The starting design is an antibody Fv with no settled position on its target, the chaperone modulatory protein CbpM from Alphaproteobacteria. All structures and effects on binding described here are computed rather than measured.

The target sequence, possibly a single domain, is: MMRVDEIVEQIETLQRSDLDAWISEALISPQEDAGTLFFSEMECARIRLICTLHYELEIDAETVPVVLSLVDQLHQTRQRLLKLTAAVAAQDKAVQAAILAAIDLGDGIDEKS

The starting design is: VH: QVQLVQSGAEVKKPGSSVKVSCKASGGTLSNDVISWVRQAPGQGLEWMGWISPSRGKKNYAQKFQGRVIITADESSNTAYMELNSLKSEDTAVYYCAKSDRGRGRRRGGHGRGAFDIWGQGTMVTVSS VL: DIVLTQTPLSLPVSLGDQASISCRSSQSPSDWDLFVNVHWYLQKPGQSPKLLIYKTTNRASGVPDRFSGSGSGTDFTLKISRVEAEDLGVYFCSQVSLFDPVTFGAGTKLELK

Modelled complex:
Amino acid sequence: MMRVDEIVEQIETLQRSDLDAWISEALISPQEDAGTLFFSEMECARIRLICTLHYELEIDAETVPVVLSLVDQLHQTRQRLLKLTAAVAAQDKAVQAAILAAIDLGDGIDEKS
Amino acid sequence: QVQLVQSGAEVKKPGSSVKVSCKASGGTLSNDVISWVRQAPGQGLEWMGWISPSRGKKNYAQKFQGRVIITADESSNTAYMELNSLKSEDTAVYYCAKSDRGRGRRRGGHGRGAFDIWGQGTMVTVSS
Amino acid sequence: DIVLTQTPLSLPVSLGDQASISCRSSQSPSDWDLFVNVHWYLQKPGQSPKLLIYKTTNRASGVPDRFSGSGSGTDFTLKISRVEAEDLGVYFCSQVSLFDPVTFGAGTKLELK
């Protein structure tokens, strides 16, 4: 957990006014504890990502939310894939072989049609 | 392109201080972040801290907090690293280094912590 | 702090050999960021480090195509397809993440047999 003023100091490119705007636009969401605003580790990573997009890649303010949406969807899809892969790896070899055979059957036929 | 030229080698006694300079030429420090990295003889690299002169920000590695002072003078285009209370363990080559973060970096940015320009190094020897 | 473990620490080769250097992180530097800020440097004797590979796979300007980088998660690799005399020296990997300072591996010395 990191206070709002701490993260502004630790990220050399981050302007406080931009951080406040991102909060108001709900691109990031601080948590409140005893009247003090904090960011979780996940939100701090998201702030770093927005800083890379906006300051380093010079993506304008109107486009940043679109890129964040795509990034979020990609991350969510990757996490689902990792969970599925782990679940498959936990099965008996016969079940794994059946799943792999089903995947192989689909690779060549459906996409060529 | 941009070059970083450091001050010359120094021999210091334990307990004293050293201030190493790093002058940029062929560009300005204004939009740059300058980092300081040291390397003890036969050892690896150790990051000490950074300064962003135009943004008025600096940060130090926890190991050096309280002993290191990193400053910059934009008028002379020079960054400085001062290390106090020197011990024999501080004998090292001290480098300044930067990542290019200039305008229009959509195609050219090397990313955070990618030091593509290094000073030549300054040997600081701490001995009695 | 994220610890980077390089293997091997010393890599004796003959000119023309293929060389492979591993860098393993104690935790993924990309868990909170889509960009993997793992970089590789070569330091020749008496010289400053020189950036070879940035963001895991990208060659810096002027770096020959015999150098390639790869990896994801916690495992990163630098390969040299045909070692030349100018490639001798110490190779360092580095990382930066939102929560940890820049850290470097201990180095791998590429040297002639």

Antibody residues carry the prefix H: (heavy chain) or L: (light chain) and are numbered sequentially along each chain; unprefixed residues belong to the target. Each variant is built on and compared with the reference, the best design so far, which is initially the starting design.

The first variant combines L:F35M in CDR-L1 with L:L98F in CDR-L3 and is predicted to impair binding. One site trades an aromatic ring for a flexible chain, while the other gains a ring. Neither design docks reliably, so no contact can be blamed.

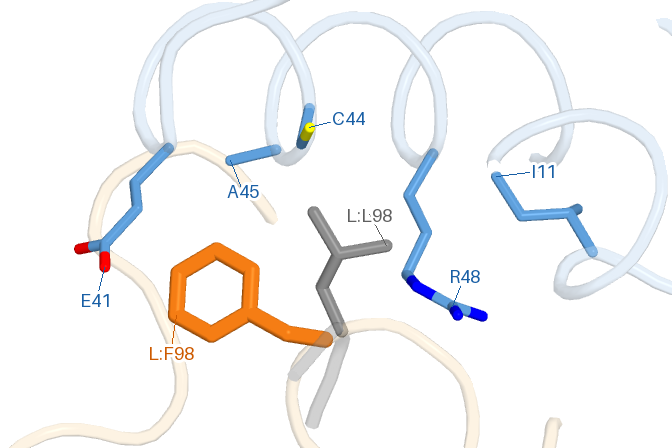
L:L98F near target Ile11, Cys44, Ala45 and Arg48, with the old side chain gray, the new one orange and target residues blue. Dashes in these pictures mark polar contacts in a single prediction; the discussion ignores those that don't recur across predictions.

With H:R112D in CDR-H3, predicted affinity falls. The edit reverses a charge and shortens the side chain in an arginine-rich loop. The acidic target may prefer the positive charge, although the placement is too uncertain to tell.

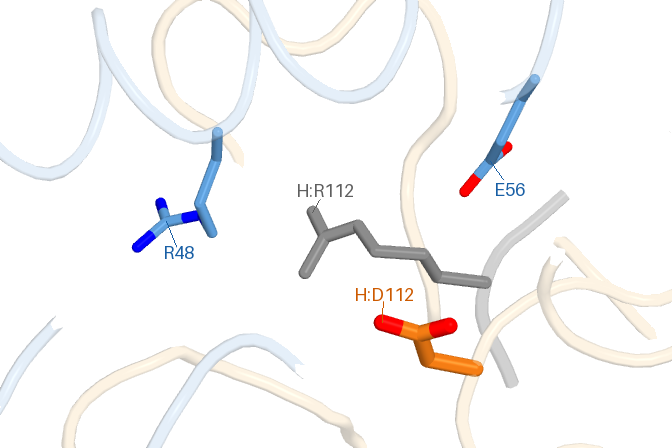
H:R112D with target Arg48 and Glu56.

Pairing H:R105P in CDR-H3 with L:L34N in CDR-L1 is predicted to be damaging. Proline removes a charge and restricts the backbone, and asparagine makes a hydrophobic position polar. The Fv still lacks a dependable pose.

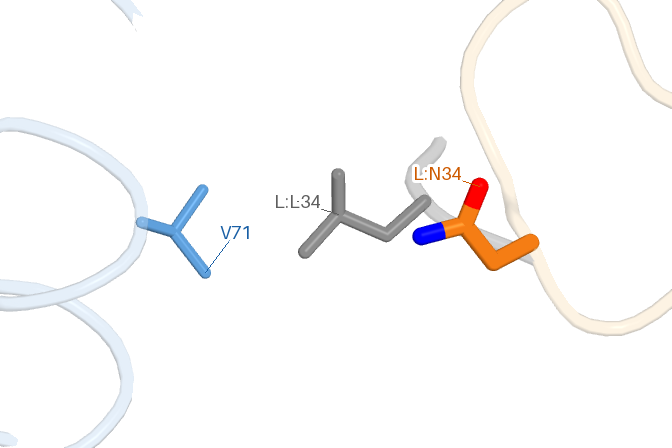
L:L34N with target Val71.

H:K57H in CDR-H2 and L:F99Q in CDR-L3 together lower predicted affinity. A long, charged amine gives way to a mostly neutral ring, and a phenyl group to a polar amide. With the interface unresolved, the cause stays open.

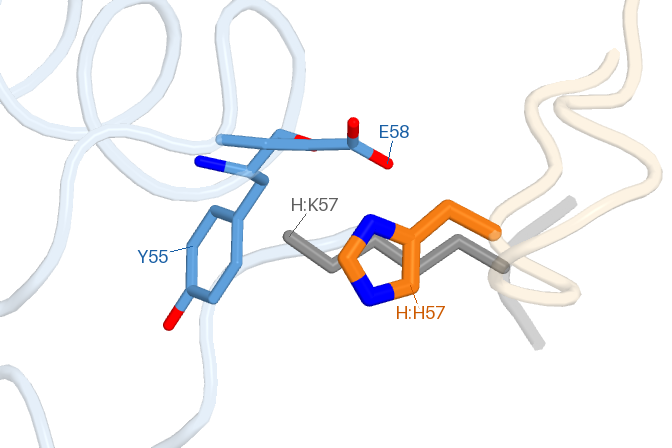
H:K57H with target Tyr55 and Glu58, the old binder overlaid on the new pose.

The single edit H:S52I is predicted to impair binding. It replaces a small hydroxyl side chain in CDR-H2 with a branched hydrocarbon. Added bulk or lost polarity could matter, but there are no trustworthy contacts to check.

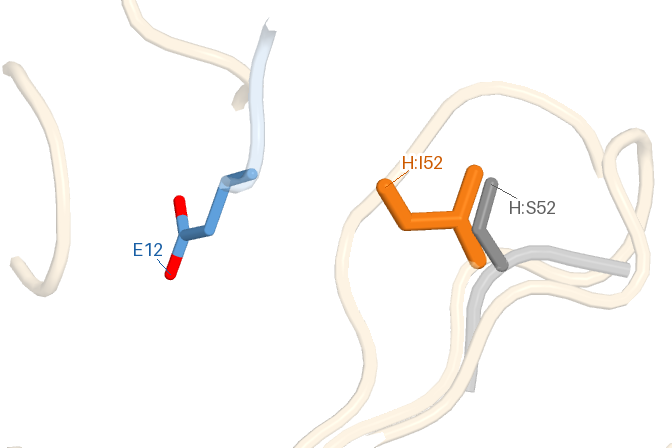
H:S52I with target Glu12, the old binder overlaid on the new pose.

Predicted affinity drops with L:L34I plus L:F99I. Both positions stay hydrophobic but now branch close to the backbone, and the second loses its ring. Docking remains too uncertain to explain the result.

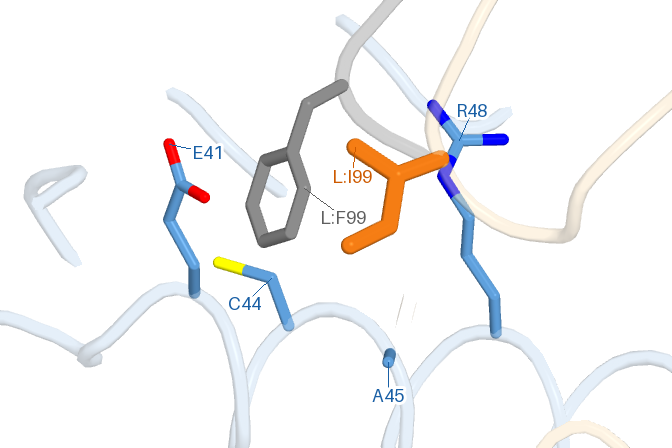
L:F99I with target Glu41, Cys44, Ala45 and Arg48.

Two CDR-H2 edits, H:S52L and H:N59T, are jointly predicted to be damaging. Leucine, like isoleucine, puts a larger nonpolar group in place of serine, while threonine removes an amide. No clear pose emerges to separate their effects.

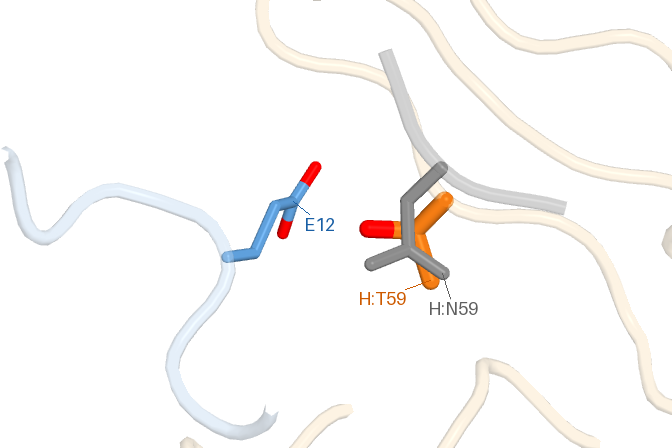
H:N59T with target Glu12, the old binder overlaid on the new pose.

H:R55Y in CDR-H2 with L:L98V in CDR-L3 is predicted to improve binding, and the Fv now adopts a defined pose. H:Tyr55 rests against Thr13 in a target loop. L:Val98 sits against Cys44 and Ala45 on a helix, and its backbone hydrogen-bonds to Arg48. The compact valine may let CDR-L3 approach these small residues closely, while tyrosine offers the loop a flat surface. Neither edit is tested alone, so they share the credit, and this variant becomes the reference.

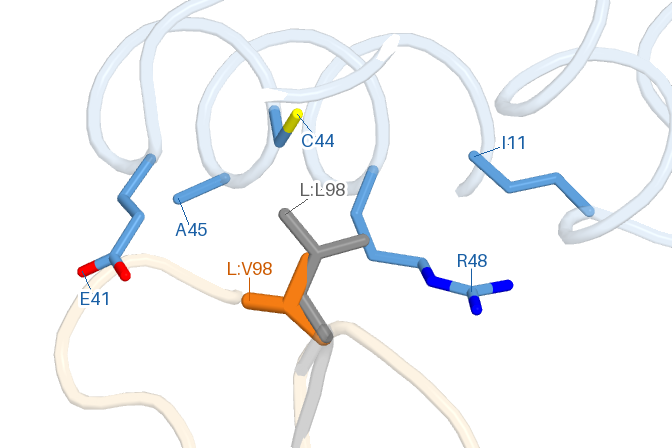
L:L98V with target Ile11, Cys44, Ala45 and Arg48.

In CDR-L1, L:D31P with L:W32Y is predicted to be advantageous. L:Asp31 makes no lasting contact, whereas L:Pro31 lies against Met42 and His75. L:Trp32 touches Met42, Ala45 and His75; L:Tyr32 keeps Met42 and Ala45, extends to Arg46, Leu49 and Val71, and hydrogen-bonds to Arg46 and Asp72. A ring tipped with a hydroxyl plausibly suits this helical patch, where hydrophobic and charged residues meet, and proline may steady the loop.

Across the interface, H:Ser52 gains packing and a hydrogen bond with Glu12, and H:Lys57 bonds to that residue's backbone, while the H:Gly104 backbone loses its bond to Glu58. Both edits pass into the reference.

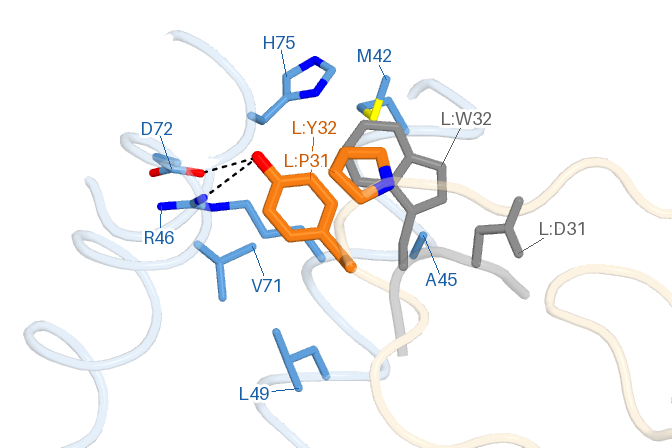
L:W32Y and L:D31P with target Met42, Ala45, Arg46, Leu49, Val71, Asp72 and His75.

Predicted affinity falls sharply when L:Y32D is combined with L:S97N in CDR-L3. The defined pose disappears, taking the tyrosine's packing and hydrogen bonds with it. Aspartate is probably too short and polar to cover Met42, Leu49 and Val71, and could repel Asp72. L:Ser97 has no persistent target contact, but its replacement may still disturb the loop.

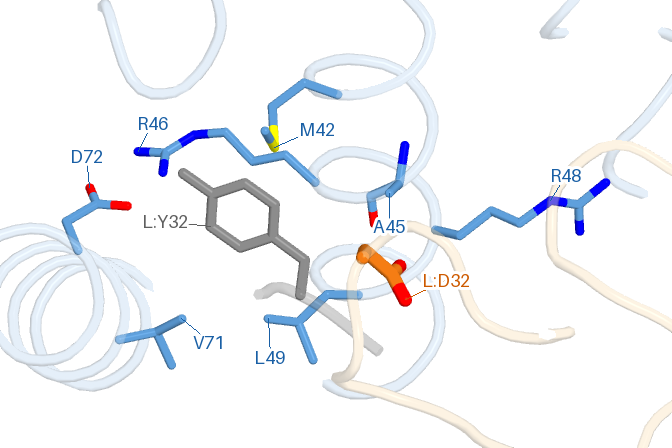
L:Y32D with target Met42, Arg46, Leu49, Val71 and Asp72, the variant overlaid on the earlier design's pose.

The combination of H:S52K and H:R107E is predicted to impair binding. H:Lys52 still touches Glu12, but it lacks serine's hydrogen bond and forms no salt bridge despite the opposite charges. H:Tyr55 and H:Lys57 also lose contacts with Glu12, suggesting that lysine crowds the site. In CDR-H3, the salt bridge from H:Arg107 to Glu58 vanishes, and H:Glu107 only grazes Leu57. Either edit could account for the decline.

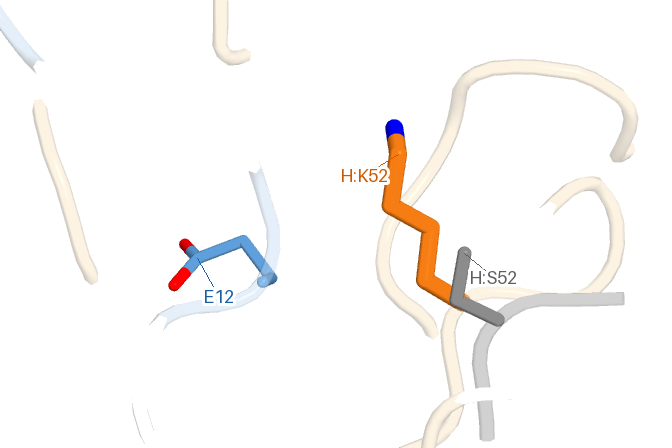
H:S52K with target Glu12.

H:V33N in CDR-H1, alongside L:Y32M, is predicted to be damaging. H:Asn33 retains valine's packing on Glu12 and adds a hydrogen bond. L:Met32, however, touches only Arg48 and Leu49, giving up the tyrosine's wider packing and its bonds to Arg46 and Asp72. Nearby, L:Leu34 shifts from Leu49 to Leu74. The loss of the ring and hydroxyl is the likelier cause, though the edits are not separated.

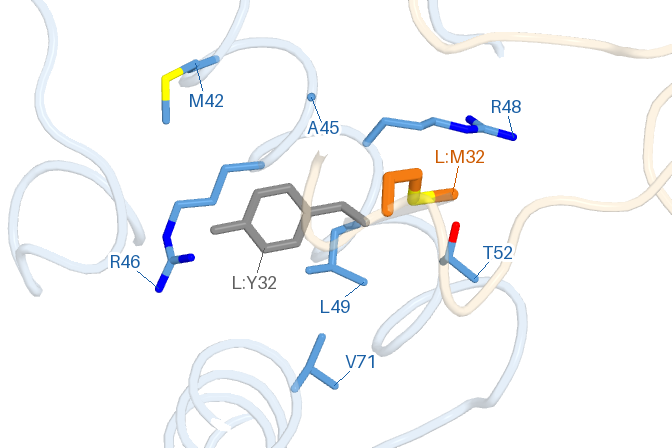
L:Y32M with target Met42, Arg46, Arg48, Leu49 and Val71.

H:N31D in CDR-H1 is predicted to be tolerated, leaving binding about the same. Neither the amide nor the acid holds a contact with the target. H:Ser52 loses its packing and hydrogen bond with Glu12, which suggests those contacts are dispensable. The reference is unchanged.

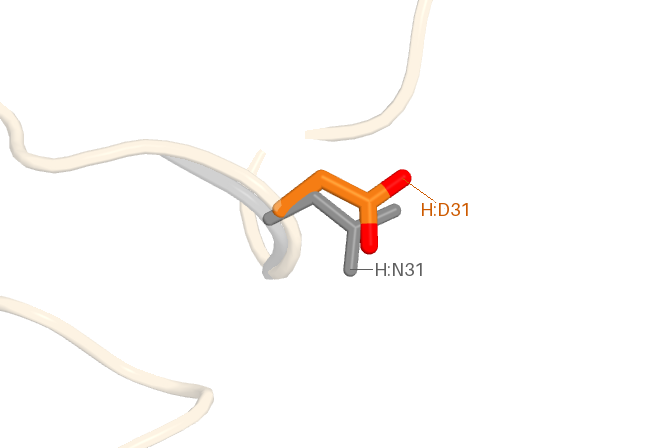
H:N31D, with no target residue close enough to be drawn.

With L:P101Q in CDR-L3, predicted affinity rises substantially. Neither proline nor glutamine engages the target steadily, and the new contacts lie elsewhere: H:Asn59 hydrogen-bonds to the Gln10 backbone, H:Arg112 forms a salt bridge with Glu56, and L:Phe99 packs against Ile7. Removing proline's constraint may let CDR-L3 relax and both chains seat better, though the contacts do not establish that mechanism. The edit is kept.

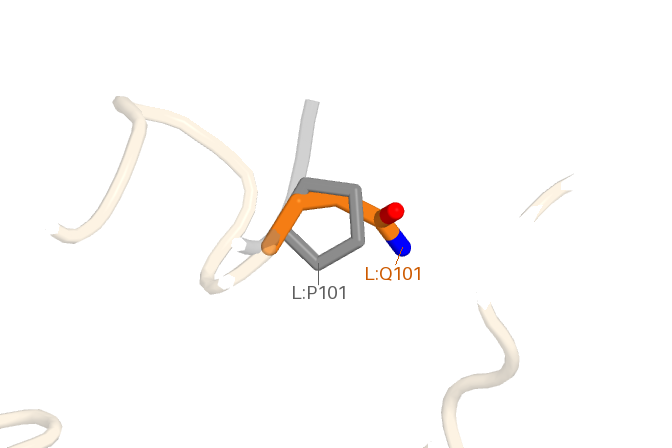
L:P101Q, with no target residue close enough to be drawn.

This variant is the best overall, carrying H:R55Y, L:D31P, L:W32Y, L:L98V and L:P101Q. It has a confidently modelled interface and is predicted to bind far better than the starting design.

Its sequence is: VH: QVQLVQSGAEVKKPGSSVKVSCKASGGTLSNDVISWVRQAPGQGLEWMGWISPSYGKKNYAQKFQGRVIITADESSNTAYMELNSLKSEDTAVYYCAKSDRGRGRRRGGHGRGAFDIWGQGTMVTVSS VL: DIVLTQTPLSLPVSLGDQASISCRSSQSPSPYDLFVNVHWYLQKPGQSPKLLIYKTTNRASGVPDRFSGSGSGTDFTLKISRVEAEDLGVYFCSQVSVFDQVTFGAGTKLELK

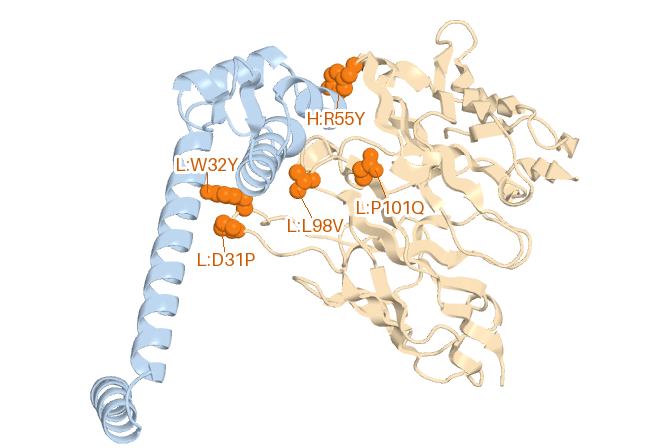
The final complex, with the target pale blue, the binder pale orange and side chains that differ from the start as orange spheres.

On the target's helices, the predictions favor close packing with well-placed polar groups. L:Tyr32 supplies a ring for Met42, Ala45, Leu49 and Val71, plus hydrogen bonds to Arg46 and Asp72, while L:Pro31 covers Met42 and His75. Hydrophobic L:Leu34 and L:Phe35 meet Leu49, compact L:Val98 fits against Cys44 and Arg48, and aromatic L:Phe99 reaches Ile7. Behind these contacts, glutamine is strongly preferred to proline at L:101.

Around the Glu12 loop, the predictions favor small H:Ser52, aromatic H:Trp50 and H:Tyr55, and donors such as H:Lys57 and H:Asn59 for the target's exposed backbone. Complementary charges complete the interface: H:Arg101 pairs with Glu12, L:Asp100 with Arg48, and H:Arg112 with Glu56, despite lying near Arg48.

The predictions argue against bulky residues at H:52, acids replacing H:Arg112 or H:Arg107, and loss of the ring at L:32. Of these, only H:S52I and H:R112D are tested alone, both before a pose is established, so the other warnings rest on paired edits.